Student: How does an antibody grip a surface where asparagines and a serine sit among leucines, isoleucines and prolines? It seems to need hydrogen bonds and greasy contact side by side.

Tutor: That is the problem posed by this site on a DUF3006 domain-containing protein from Clostridium. Every structure and binding effect here is computed, not measured.

Student: The target is: MMQGVIDRIEENYAVIELEKGTMINLNLSIIPPEAREGDVIIIDENNNITIDKVETENRKKLIEELIKDLWEE

The starting Fv, with heavy chain (HC) and light chain (LC) each numbered sequentially, is: VH: DVQLQESGPGLVKPSQSLSLTCSVTGYSITKGILWSWIRQFPGNKLEWMGYIYYDGSIDFNPSLKSRFSITRDTSKNQFFLKLNSVTTEDTATYYCTRYPQGDSLFDFWGQGTSVTVSS VL: DIQLTQTTSSLSASLGDRVTISCRASQDVIIFVNWYQQKPDGTVKLLIYYTNNLHSGVPSRFTASGSGRDYSLAISNLEQEDIATYFCQQTMEVPLTFGGGTKLEIK

In silico complex, binder last:
Amino acid sequence: MMQGVIDRIEENYAVIELEKGTMINLNLSIIPPEAREGDVIIIDENNNITIDKVETENRKKLIEELIKDLWEE
Amino acid sequence: DVQLQESGPGLVKPSQSLSLTCSVTGYSITKGILWSWIRQFPGNKLEWMGYIYYDGSIDFNPSLKSRFSITRDTSKNQFFLKLNSVTTEDTATYYCTRYPQGDSLFDFWGQGTSVTVSS
Amino acid sequence: DIQLTQTTSSLSASLGDRVTISCRASQDVIIFVNWYQQKPDGTVKLLIYYTNNLHSGVPSRFTASGSGRDYSLAISNLEQEDIATYFCQQTMEVPLTFGGGTKLEIK
Repeated sequence: MMQGVIDRIEENYAVIELEKGTMINLNLSIIPPEAREGDVIIIDENNNITIDKVETENRKKLIEELIKDLWEE
Repeated sequence: DVQLQESGPGLVKPSQSLSLTCSVTGYSITKGILWSWIRQFPGNKLEWMGYIYYDGSIDFNPSLKSRFSITRDTSKNQFFLKLNSVTTEDTATYYCTRYPQGDSLFDFWGQGTSVTVSS
Repeated sequence: DIQLTQTTSSLSASLGDRVTISCRASQDVIIFVNWYQQKPDGTVKLLIYYTNNLHSGVPSRFTASGSGRDYSLAISNLEQEDIATYFCQQTMEVPLTFGGGTKLEIK
């Protein structure tokens, strides 16, 4: 099982940040077409590739709360 | 259900352009799928040539760069290969294939069409 | 570019045998290896995707495994219809590349 965050999407590959900060390039065709920068992807124990929607949303909420706190000081 | 069929000339002269058509039935070429060309040389070596995305953009083998293009006609449910400036080294069997993005596999193949480049 | 090497170009085996076909990548491809069967008439079919996932309609006597750089396809209880050439293929990076093929014959 492997997890990574889509750091950026280039013309023909996606740059994925793995848990220890290692960056790998994956062919853009591997990435679900709905995927976006910041999405969390998982290669599960059956070698299926999916977007972890729960973790993606959790990361988005954390960023939104951080930005909100900066303005409310 | 899904069927792909290649068509085009079996013989092309050196320095000319090769044009092939892939006719698709049982599935719309505009739906979330990449459409691809793969060729097989004498001696069995397979080479991926490129694919066209559902939005019309392409990705291709850099070895073919300026010679190769893929286009499509969505009203006829067809996509096309054009290879310019052919040489005898382009003699091969050409396959069109379906390639689902997100799954990264060639799940349907045409029967292949033999192309000979000869004087 | 990622090169895939199938060191065995041809195999001969008997009906009912089990055979294993190997594929080695020039670099780590994580899990992104597929396997295809090409019949003598030129027809190509997907067998296995992403290391070990069996494509719909493929008999369960086909199995596969691997990780990193080393991958294999196993065929158990060989049947006459298994006469074909078998290709591995990496899908991790463009250009997509194939192994040189392993031709299986039944003696």

Taking that as the reference, does HC Q101R/LC M92I weaken or strengthen the association?

Tutor: It is predicted to weaken it greatly. HC Q101, in CDR-H3, hydrogen-bonds to the target's L28 backbone and touches S29 and P33. LC M92, in CDR-L3, rests on target L26 and pairs backbones with N27. The variant has no reliable pose, so the cause is unclear.

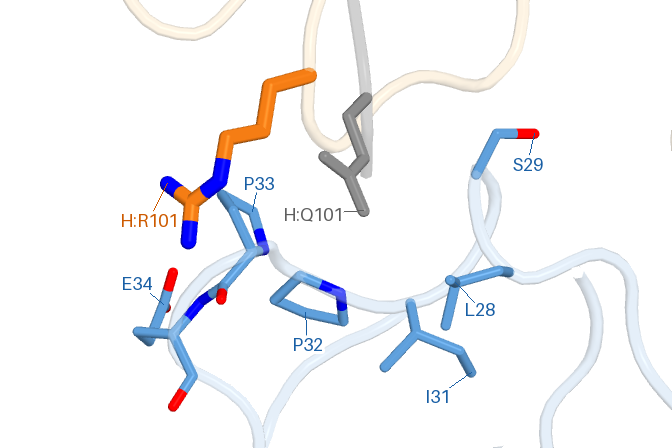
HC Q101R overlaid on the reference pose near target L28, S29 and P33, with the old side chain gray, the new one orange and target residues blue. Throughout, dashed lines are the polar contacts of just the one model drawn; only those that persist from model to model count as bonds in the text.

Student: Is HC S104Q worth synthesizing for tighter binding?

Tutor: No, it is predicted to bind worse. This CDR-H3 serine hydrogen-bonds to target S29 and to the backbone of S29 and I30. Glutamine may be too long for such close bonding, though no dependable pose confirms that.

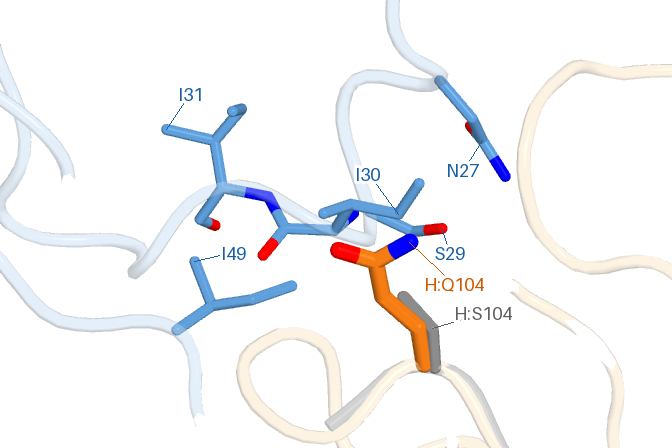
HC S104Q overlaid on the reference pose beside target S29 and I30.

Student: Does HC G32D/LC M92I weaken the interaction?

Tutor: No, the modelled interaction is essentially unaffected. In CDR-H1, HC D32 reaches target P33, where glycine had no steady contact. LC I92 keeps methionine's contact with target L26 and the backbone bond to N27. The reference stands.

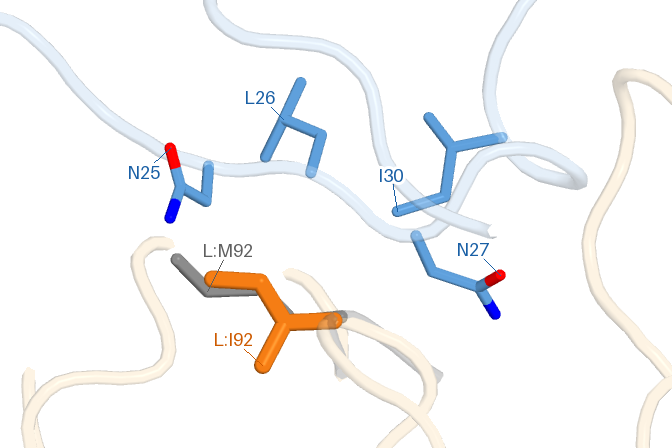
LC M92I beside target L26 and N27.

Student: Is HC S57T/HC Q101R/LC I31P a stronger binder than the reference?

Tutor: No, it is predicted to be far weaker, with no trustworthy pose. HC S57, in CDR-H2, has no steady contact to lose, but HC Q101 does, and LC I31 lies against target I43 and N47. Proline might distort CDR-L1, although none of the three mutations can be singled out.

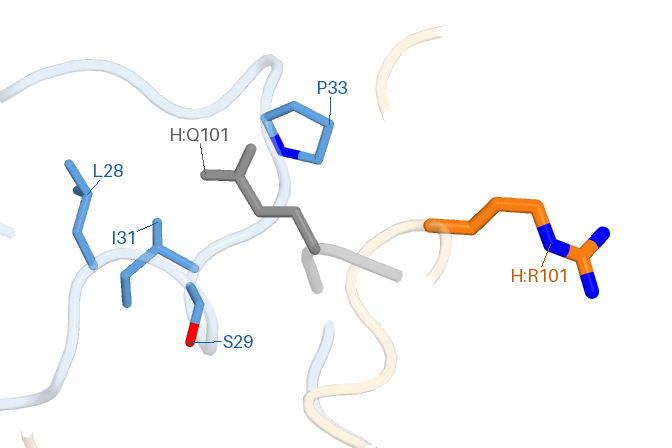
HC Q101R overlaid on the reference pose near target L28, S29, I31 and P33.

Student: Does HC G32D alone weaken or strengthen the association?

Tutor: It strengthens it in the prediction, and becomes the reference. The aspartate only grazes target P33, while HC Y99 gains a hydrogen bond to target N27. Replacing flexible glycine may steady the loops. The comparison also suggests that LC M92I cancelled this benefit earlier.

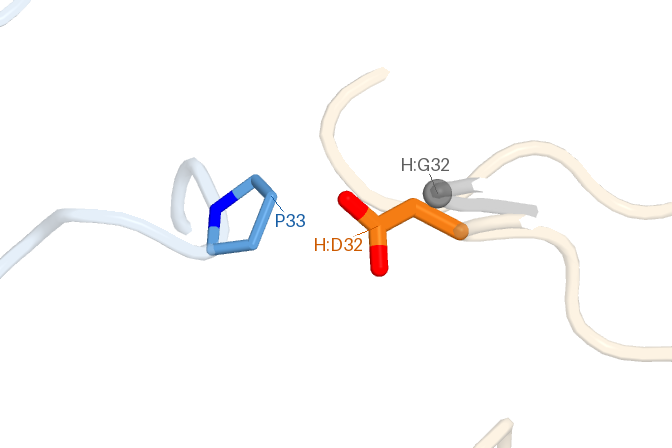
HC G32D near target P33.

Student: Is LC N52S/N53K worth synthesizing?

Tutor: Yes, tighter binding is predicted, and both mutations carry forward. In CDR-L2, serine gives up LC N52's hydrogen bond to target N47. LC N53 bonded to the target's N46 backbone; lysine instead lies along N47 and bonds to its backbone and to N48. That reach plausibly helps, but it isn't isolated. The heavy chain also trades some contacts at target S29 for a bond from HC S104 to target N27.

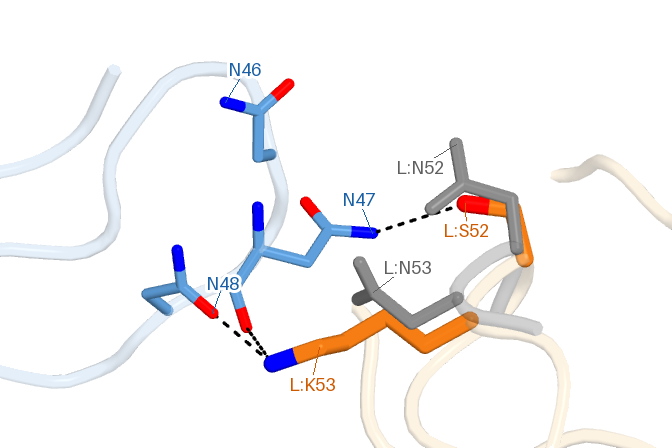
LC N52S/N53K beside target N46, N47 and N48.

Student: Does HC Q101R/HC L105P/LC S52N weaken the interaction?

Tutor: No, the computed interaction tightens, making this the reference. HC Q101 had been left just brushing target S29; arginine bonds to the target's I31 backbone and lies on P33. LC N52 recovers its bond to target N47. Neither leucine nor proline at HC 105 makes steady contact, though proline may shape CDR-H3. HC D32, L34 and Y53 settle against target P33, S29 and L28, respectively, while HC Y99 and S104 lose their bonds to target N27.

Student: But HC Q101R appeared in two much weaker predictions.

Tutor: With different partners and a different background. Its value may depend on the surrounding loops.

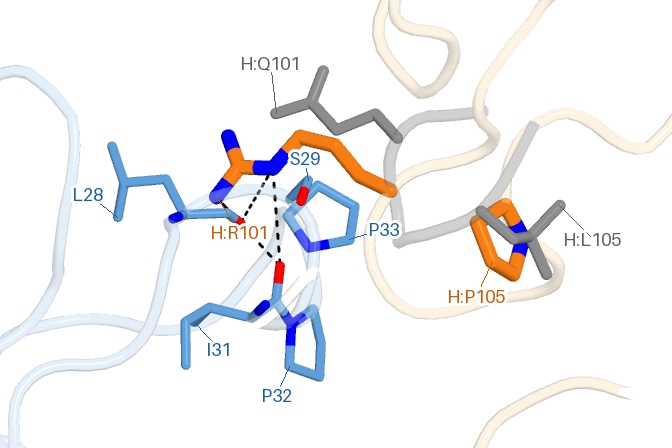
HC Q101R/L105P with target S29, I31 and P33.

Student: Is HC Y51F/LC E93R/LC V94I stronger than the reference?

Tutor: No, far weaker by prediction. In CDR-H2, HC Y51 hydrogen-bonds to target N27 and S29; phenylalanine still touches S29 but loses both bonds. LC E93 and V94 only skimmed target N27, whereas arginine bonds to the target's N25 backbone and isoleucine presses on N27. The missing hydroxyl is a likely cost, though the charge reversal could also matter.

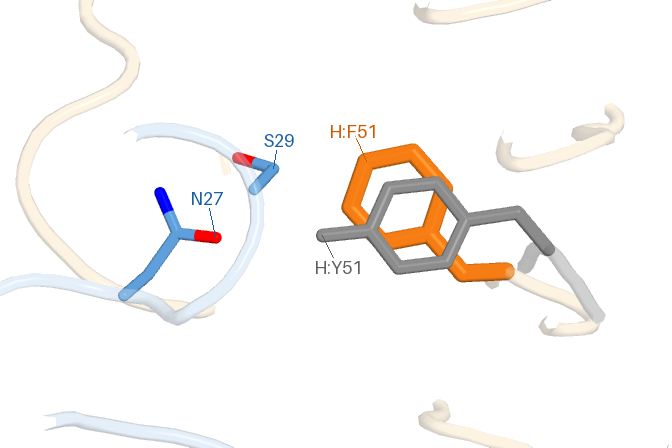
HC Y51F beside target N27 and S29.

Student: Does HC Y99E/LC F32Y/LC Y50F weaken or strengthen the association?

Tutor: It is expected to weaken it sharply, and no convincing pose emerges. HC Y99 lies against target S29 and bonds to it. LC F32 nestles among target L26, I30, I43 and I49, and LC Y50 also covers I49. Losing the ring at HC 99 or pushing a hydroxyl into that hydrophobic patch could each be costly.

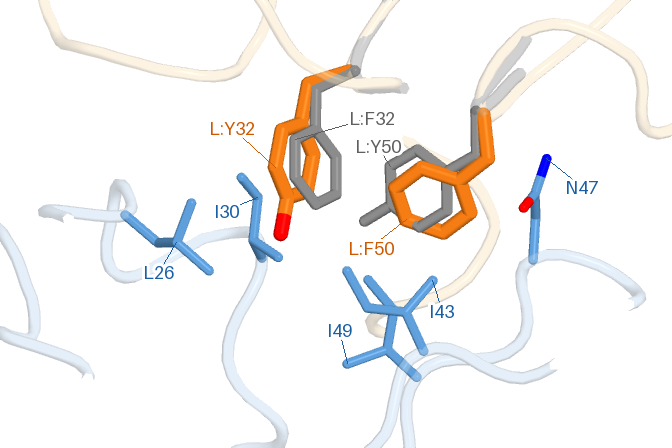
LC F32Y/Y50F overlaid on the reference pose among target L26, I30, I43 and I49.

Student: Is HC Y99R/HC R101V/LC M92I worth synthesizing?

Tutor: No, it probably binds far worse, and the modelled pose changes. HC R99 and LC I92 make no steady contact, leaving behind target S29 and L26. HC 101 moves from target I31 and P33 to N12, Y13 and N27. Changing three contact residues together seems to undo the original fit.

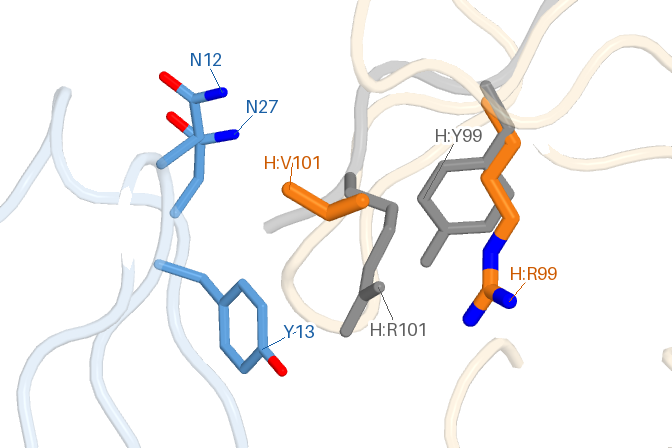
HC Y99R/R101V near target N12, Y13 and N27, with the reference binder overlaid on the variant's pose.

Student: Does LC T51Y/M92W weaken the interaction?

Tutor: Yes, severely in the prediction. LC T51 sits at the fringe of target N47, and LC M92 fits against target L26. Two large rings may crowd these positions, but with the pose uncertain that remains a guess.

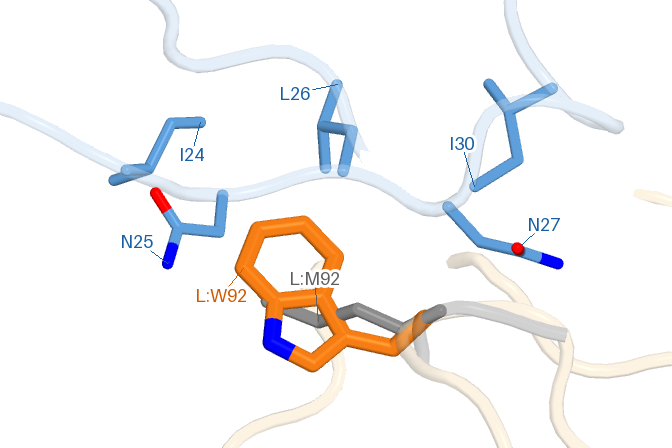
LC M92W overlaid on the reference pose near target L26 and N27.

Student: Is LC T91I/V94K stronger than the reference?

Tutor: No, it is predicted to be equivalent, so neither mutation is kept. Like threonine, LC I91 touches target I30 and bonds to N27 through its own backbone, which needs no particular side chain. LC K94 stays peripheral, much as valine did, skimming target N12 and N27.

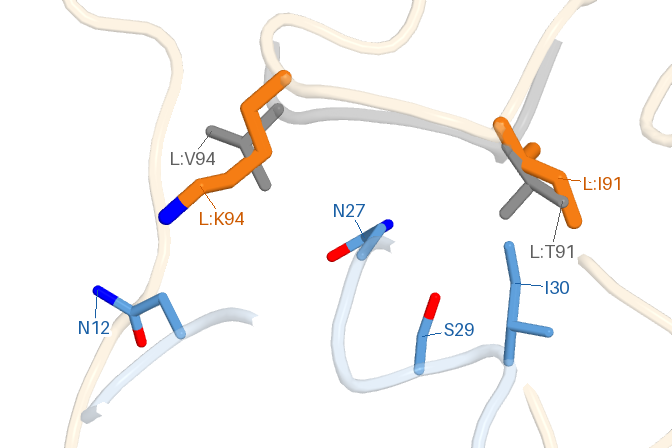
LC T91I/V94K near target N12, N27 and I30.

Student: Does HC R101E/LC Y50F weaken or strengthen the association?

Tutor: It weakens the predicted association. HC E101 still touches target P33 but loses the bond to the I31 backbone, as expected if that bond needs a donor. LC F50 keeps tyrosine's contacts with target N47 and I49 and adds I30. Meanwhile HC Y53 leaves target L28, and LC T91 leaves I30. Glutamate is the likelier cause, without proof.

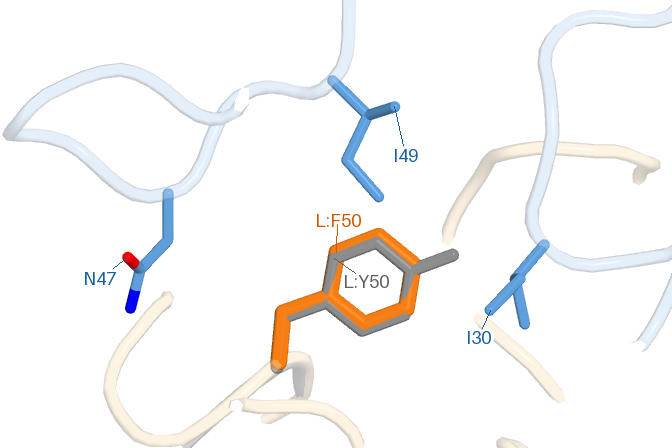
LC Y50F beside target I30, N47 and I49.

Student: Is HC Y53R/HC D59L/LC K53T worth synthesizing?

Tutor: No, much weaker binding is predicted. HC R53 exchanges tyrosine's contact with target L28 for a bond to the E11 backbone. HC L59 touches target N12, as aspartate did. LC T53 bonds to the target's N46 backbone, abandoning N47 and N48, and LC F32 loses target I43. The new bonds apparently don't repay the lost packing.

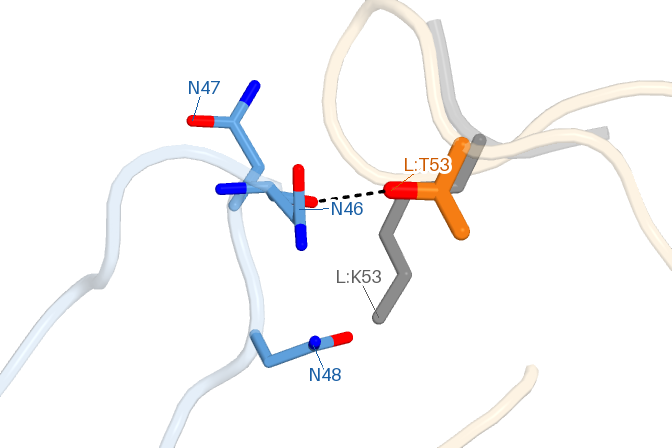
LC K53T beside target N46, N47 and N48.

Student: Does HC R101Q/LC K53L weaken the interaction?

Tutor: Yes, the modelled interaction weakens. HC Q101 keeps arginine's contacts with target I31 and P33 and adds L28 and S29, so its contacts don't explain the decline. LC L53 still touches target N47 but cannot bond to N48. That bond may matter, as may the two positive charges removed opposite an acidic target.

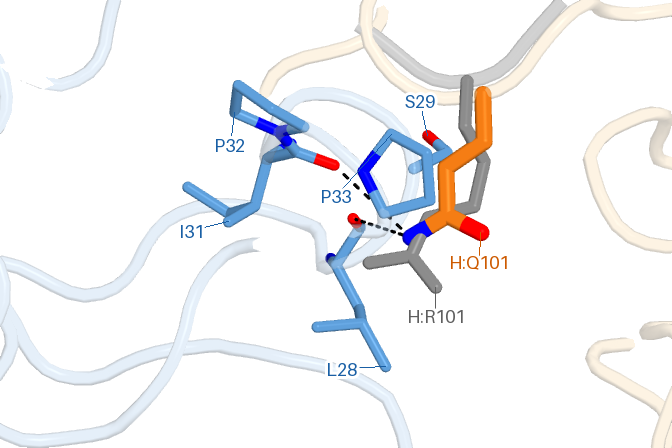
HC R101Q near target L28, S29, I31 and P33.

Student: Which design is best overall?

Tutor: The one carrying HC G32D/Q101R/L105P and LC N53K, with LC N52 restored. It is predicted to bind far better than the start, with moderate confidence in its interface.

Its sequence is: VH: DVQLQESGPGLVKPSQSLSLTCSVTGYSITKDILWSWIRQFPGNKLEWMGYIYYDGSIDFNPSLKSRFSITRDTSKNQFFLKLNSVTTEDTATYYCTRYPRGDSPFDFWGQGTSVTVSS VL: DIQLTQTTSSLSASLGDRVTISCRASQDVIIFVNWYQQKPDGTVKLLIYYTNKLHSGVPSRFTASGSGRDYSLAISNLEQEDIATYFCQQTMEVPLTFGGGTKLEIK

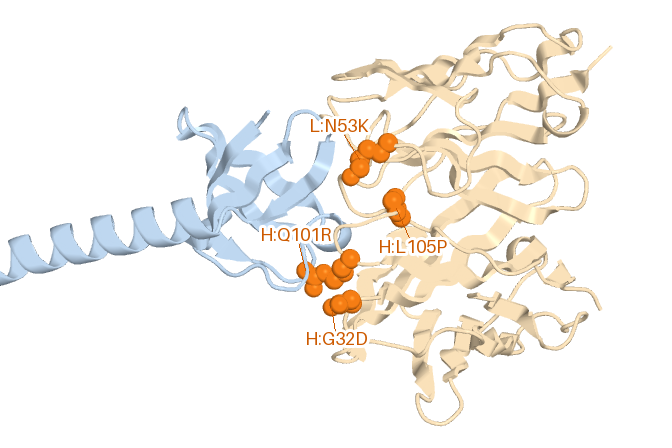
The final complex, with the target pale blue, the binder pale orange and side chains that differ from the start as orange spheres.

Student: So what does this target want from a binder?

Tutor: The predictions favor nonpolar cover for target L26, I30, I43 and I49, centered on LC F32 and flanked by flexible LC M92 and aromatic LC Y50. Target N27 and S29 take hydrogen bonds from the tyrosines at HC 51 and 99 and the backbones of HC G102, LC T91 and LC M92, while the HC Y53 ring covers target L28.

At the edges, they favor long, positive donors: HC R101 toward the target's I31 backbone, given suitable surrounding loops, and LC K53 toward target N48, with LC N52 bonding to target N47. Aspartate is preferred to glycine at HC 32.

They argue against glutamine at HC 104 in the starting background. More tentatively, since these mutations came in groups, they discourage replacing the contacting tyrosines of the heavy chain, adding a hydroxyl at LC 32, putting branched or bulky residues at LC 92, and removing the positive charges at HC 101 and LC 53.